Antibody Fv variants against the RWD domain of GCN2

The target was the RWD domain of the Arabidopsis thaliana eIF-2-alpha kinase GCN2.

Target sequence: EEITALSAIFQEDCKVVSDSRSPPQIAIKLRPYSKDMGYEDTDISAMLIVRCLPGYPYKCPKLQITPEQGLTTADAEKLLSLLEDQANSNAREGRVMIFNLVEAAQEFLSEI

Starting heavy chain (HC) and light chain (LC), each numbered sequentially: VH: QVQLVQSGAEVKKPGASVKVSCKASGYIFTNYLINWVRQAPRQGLEWMGMINLIFDSIRYAQKFKDRVTMTRDTSTSTVYMELSSLRSEDTAVYYCARQVFTISARLVIDYWGQGTLVTVSS VL: DIVMTQTPLSLSVTPGQPASISCRSSESLVMSDGNNLLYWYLHKPGQPPQLLIYLASNRFSGVPDRFSGSGSGTDFTLKISRVEAEDVGVYYCMQSSQYPYTFGGGTKVEIK

Every structure and binding effect below was a computed estimate, not a measurement.

1. The first variant changed N to R at HC position 31 and A to L at HC position 105. N31 had touched target V17 and hydrogen-bonded to the S18 backbone, while A105 had no steady contact. The pair sharply decreased predicted affinity relative to the starting baseline. No reliable pose emerged, leaving the cause unclear.

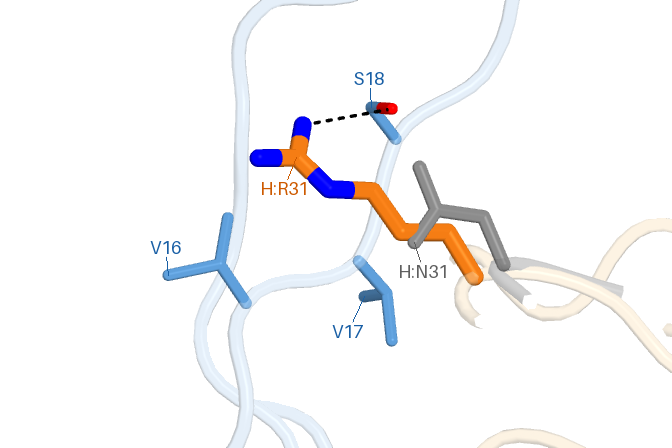
N (gray) to R (orange) at HC position 31, with target V16, V17 and S18 in blue. Dashes in these pictures mark polar contacts in a single prediction; the text goes by what most predictions agree on, which may be fewer bonds.

2. Next came S to R at LC position 32 and S to Y at LC position 97. S32 had hydrogen-bonded to target E77, and the S97 backbone to target T73. With these edits made, predicted binding went up, and this became the baseline. Both positions kept their backbone bonds. R32 packed against target E77 and S81 and formed a salt bridge with E84, while Y97 rested on target T73. Either charge pairing or added packing along this acidic helix could have helped.

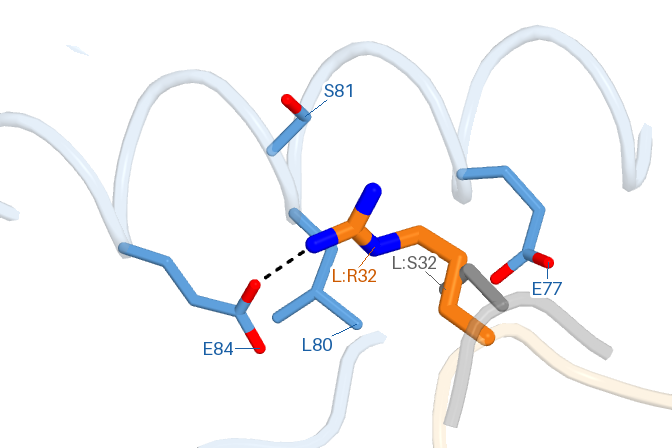
S to R at LC position 32, with target E77, L80, S81 and E84.

3. This variant combined R to T at HC position 106 with V to T at LC position 30. R106 had packed against and hydrogen-bonded to target Q64, whereas V30 lacked a steady partner. The predicted effect on binding was negative, and the baseline stood. T106 kept both interactions and T30 grazed target E77. Hydrogen bonds were gained and lost elsewhere, so the contacts offered no clear explanation.

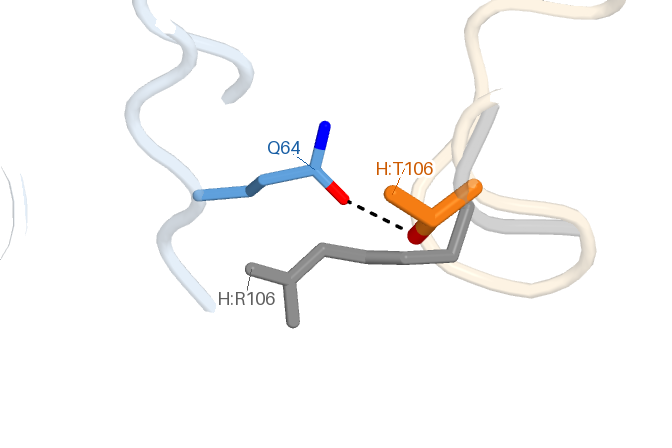
R to T at HC position 106, with target Q64.

4. The edits were F to Q at HC position 101 and Y to R at LC framework position 54. F101 had contacted target M47, I49 and T66, with a backbone bond to Q25, and Y54 had brushed target R21. With both edits present, the modelled grip roughly held, and neither was kept. R54 made no steady contact. Q101 still touched target M47 and I49, and its new hydrogen bonds to Q64 and T66 perhaps offset the lost Q25 bond.

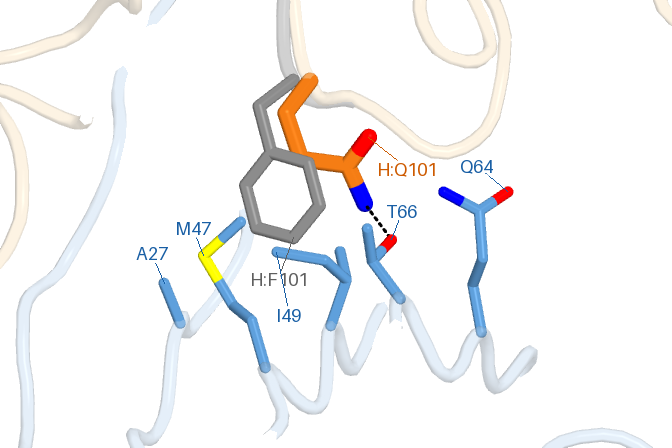
F to Q at HC position 101, with target M47, I49, Q64 and T66.

5. Two HC edits followed, N to Y at position 31 and N to F at position 52. N31 had touched target V17, and N52 had hydrogen-bonded to target E68. The modelled complex seemed far more loosely bound, and both edits were dropped. Its pose was uncertain, but phenylalanine's inability to hydrogen-bond to E68 may have contributed.

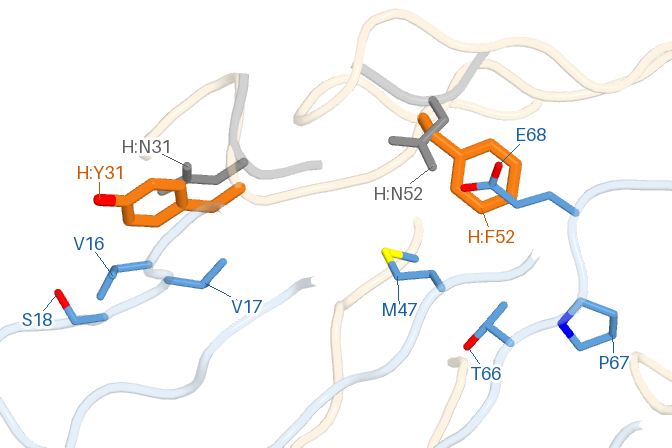
N to Y at HC position 31 and N to F at HC position 52, with target V17, M47 and E68.

6. The HC received F to I at position 55 and S to K at position 104. F55 had covered target E12, D13, K15, A27, I28, K29 and M47, while S104 had skimmed target D19, S22 and R51. Predicted affinity fell far below the baseline, which stood. No dependable pose was found. Isoleucine may have covered too little of the ring's broad patch, though lysine could also have been responsible.

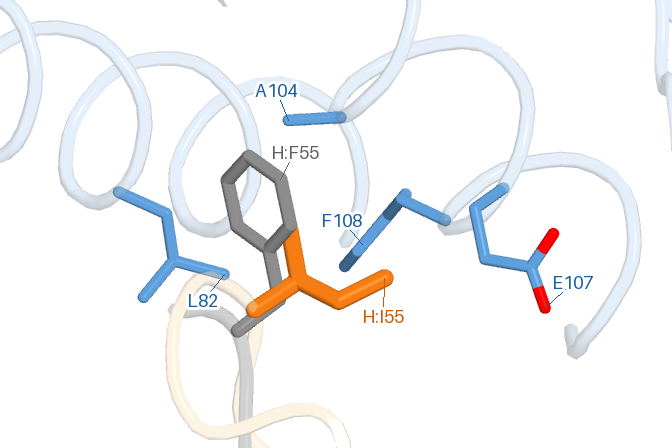
F to I at HC position 55, with the baseline overlaid on the variant's pose, and target L82, A104, E107 and F108.

7. Here the HC changed Y to Q at position 32 and I to M at position 54. Y32 had grazed target S18 and D19, and I54 had rested on target K15 and V17. The pair left predicted affinity about unaltered and was not kept. Q32 had no steady partner and M54 made only glancing contacts, but new hydrogen bonds from HC N31 and F55 may have compensated.

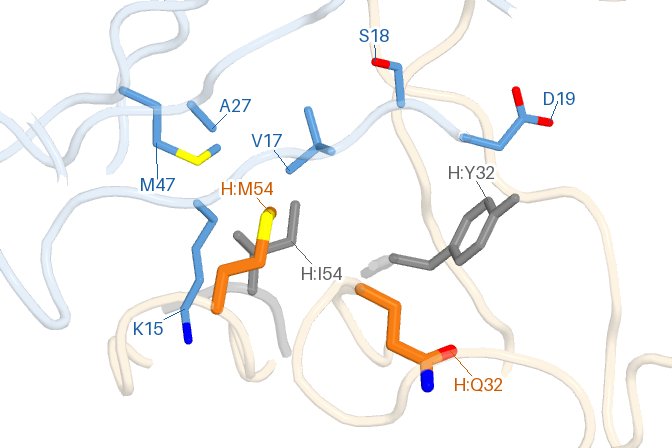
I to M at HC position 54 and Y to Q at HC position 32, with target K15, V17, S18 and D19.

8. This variant paired T to D at HC position 102 with R to S at LC position 32. T102 had touched target Q25 and hydrogen-bonded to D19, and R32 had engaged target E77, S81 and E84. Once both edits were made, predicted binding went up, giving a new baseline. D102 formed a salt bridge with target R51, while S32 bonded only to target E77. The new charge pair plausibly outweighed the lost one, although neither edit was tested alone.

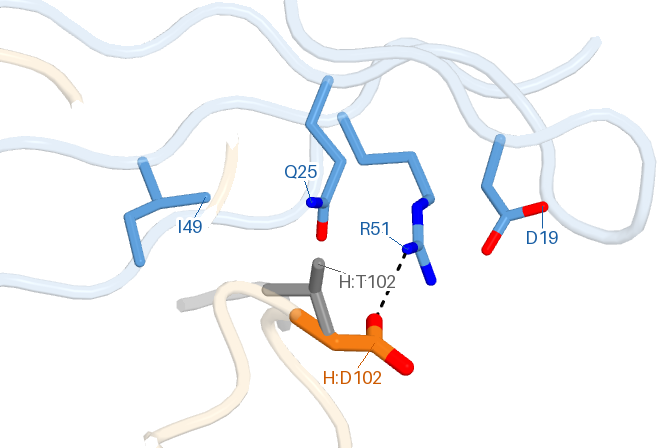
T to D at HC position 102, with target D19, Q25, I49 and R51.

9. The edits were I to E at HC position 54 and Y to F at LC position 99. I54 had leaned on target K15, and Y99 had hydrogen-bonded to the target P67 backbone. The computed effect on binding was strongly negative, and both were discarded. The pose was unreliable, but losing either nonpolar packing or the tyrosine hydroxyl could have mattered.

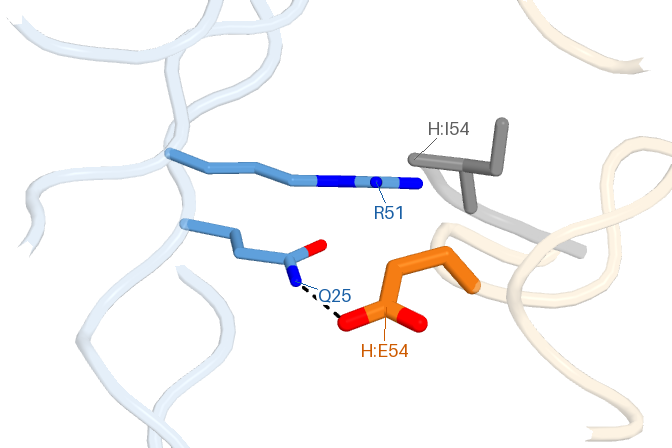
I to E at HC position 54, with the baseline overlaid on the variant's pose, and target Q25 and R51.

10. Next were L to H at HC position 107 and S to Y at LC position 32. L107 had packed against target T66, and S32 had hydrogen-bonded to target E77. With both edits present, the binder's hold was predicted to loosen greatly, so the baseline stayed. H107 scarcely reached T66, and Y32 traded the E77 bonds for contact with target E84. Either loss might explain the drop.

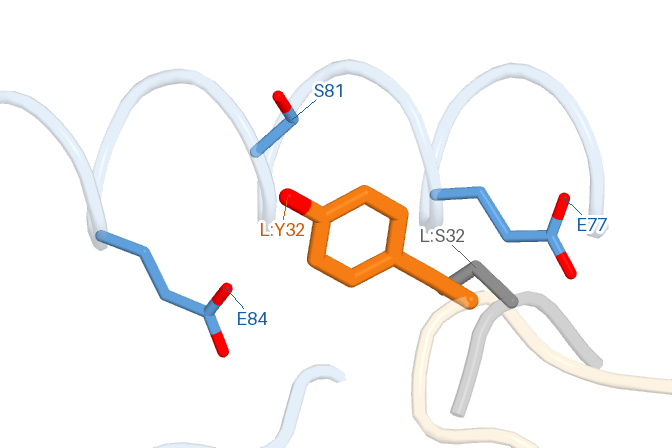
S to Y at LC position 32, with target E77, S81 and E84.

11. The HC took F to R at position 55 and F to M at position 101. F55 had covered its patch around target A27 and K29, and F101 had packed against target V17, A27, M47 and I49. The modelled complex seemed much more loosely bound, and neither edit was kept. No trustworthy pose emerged. Removing both rings may have stripped too much packing from the target's strands.

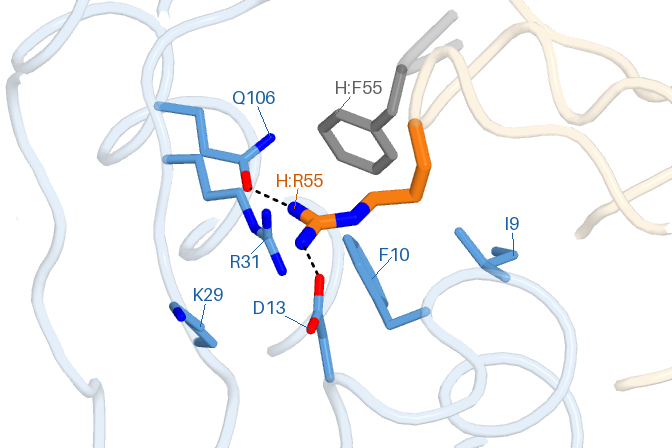
F to R at HC position 55, with the baseline overlaid on the variant's pose, and target F10, D13, K29 and R31.

12. This variant joined N to L at HC position 52 with F to R at HC position 55. N52 had bonded to target E68, and F55 had lain across the same broad patch. Predicted affinity fell steeply, leaving the baseline unchanged. The pose was again uncertain. Leucine could not supply the side-chain hydrogen bond, and arginine may have been repelled by target K15 and K29.

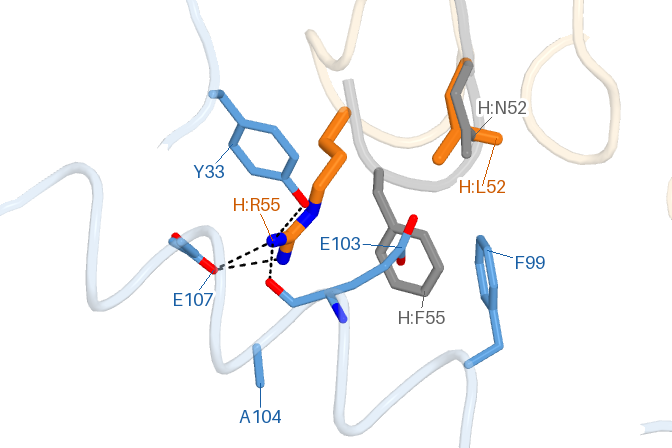
F to R at HC position 55 and N to L at HC position 52, with the baseline overlaid on the variant's pose, and target Y33, F99, E103 and E107.

13. The edits were I to D at HC position 54 and S to N at LC position 32. I54 had touched target K15, and S32 had bonded to target E77. The pair greatly decreased predicted affinity and was dropped. No reliable contacts could be read, but this and variant 9 suggested that an acid suited HC position 54 poorly, despite the nearby lysine.

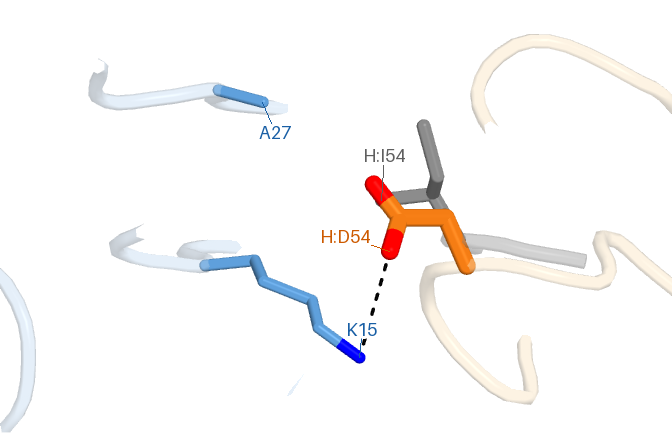
I to D at HC position 54, with target K15 and A27.

14. This variant combined F to I at HC position 101 with S to R at LC position 32. F101 had packed against target V17, A27, M47 and I49, and S32 had bonded to target E77. With these edits made, predicted binding went up slightly, and this became the baseline. I101 retained contact with V17 and I49 and the backbone bond to target Q25. R32 restored the salt bridge to target E84, perhaps offsetting isoleucine's smaller footprint.

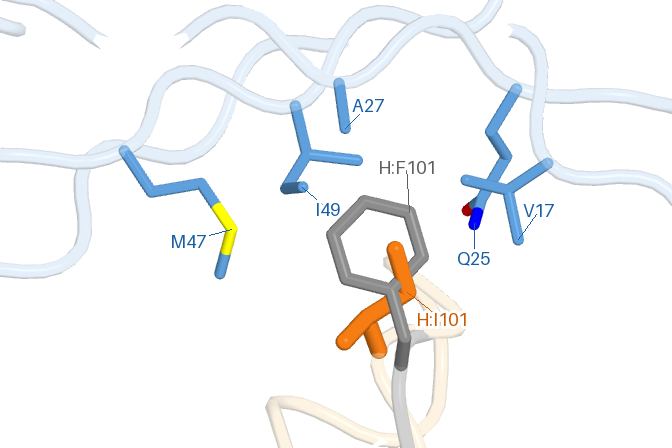
F to I at HC position 101, with target V17, Q25, A27, M47 and I49.

15. The edits were I to E at HC position 103 and R to S at LC position 32. I103 had nestled among target I49, R51, K62, L63 and Q64, with a backbone bond to Q25, and R32 had paired with target E84. The predicted effect on binding was negative, and the baseline stood. E103 formed salt bridges with target R21 and R51 but lost the Q25 bond and much of the packing, while HC D102 switched from R51 to R21. The new charge pairs apparently did not repay those losses and that of the E84 bridge.

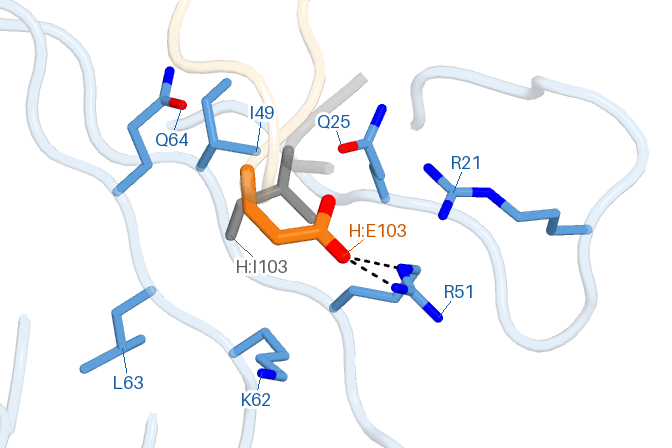
I to E at HC position 103, with target R21, Q25, I49, R51 and K62.

The best design was variant 14, which differed from the start by HC I101 and D102 and LC R32 and Y97. It was predicted to bind far better than the start, with moderate confidence in its interface.

Final sequence: VH: QVQLVQSGAEVKKPGASVKVSCKASGYIFTNYLINWVRQAPRQGLEWMGMINLIFDSIRYAQKFKDRVTMTRDTSTSTVYMELSSLRSEDTAVYYCARQVIDISARLVIDYWGQGTLVTVSS VL: DIVMTQTPLSLSVTPGQPASISCRSSESLVMRDGNNLLYWYLHKPGQPPQLLIYLASNRFSGVPDRFSGSGSGTDFTLKISRVEAEDVGVYYCMQSYQYPYTFGGGTKVEIK

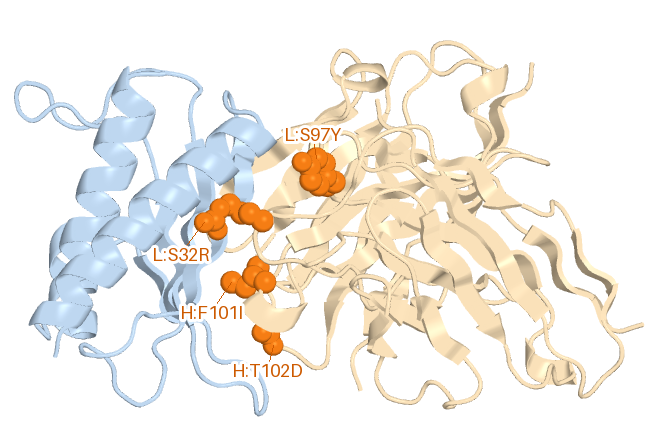
The final complex, with the target pale blue, the binder pale orange and side chains that differ from the start as orange spheres.

On the target's strands, the predictions favored nonpolar packing: an aromatic ring at HC 55, isoleucine or phenylalanine at HC 101, and aliphatic side chains at HC 54, 103 and 107. Glutamine also appeared tolerable at HC 101. Around this core, they favored an acid at HC 102 facing target R51, arginine at HC 106 beside target Q64, and hydrogen-bond donors at HC 52 and LC 99 for target E68 and P67. Along the helix, they favored tyrosine at LC 97 against target T73, and arginine or serine at LC 32 beside target E77, with arginine also reaching E84.

The predictions disfavored variants that replaced HC F55 or N52, put acids at HC 54 or 103, enlarged HC N31, or placed tyrosine at LC 32. Because every variant carried two edits, each of these single-position preferences remained an inference.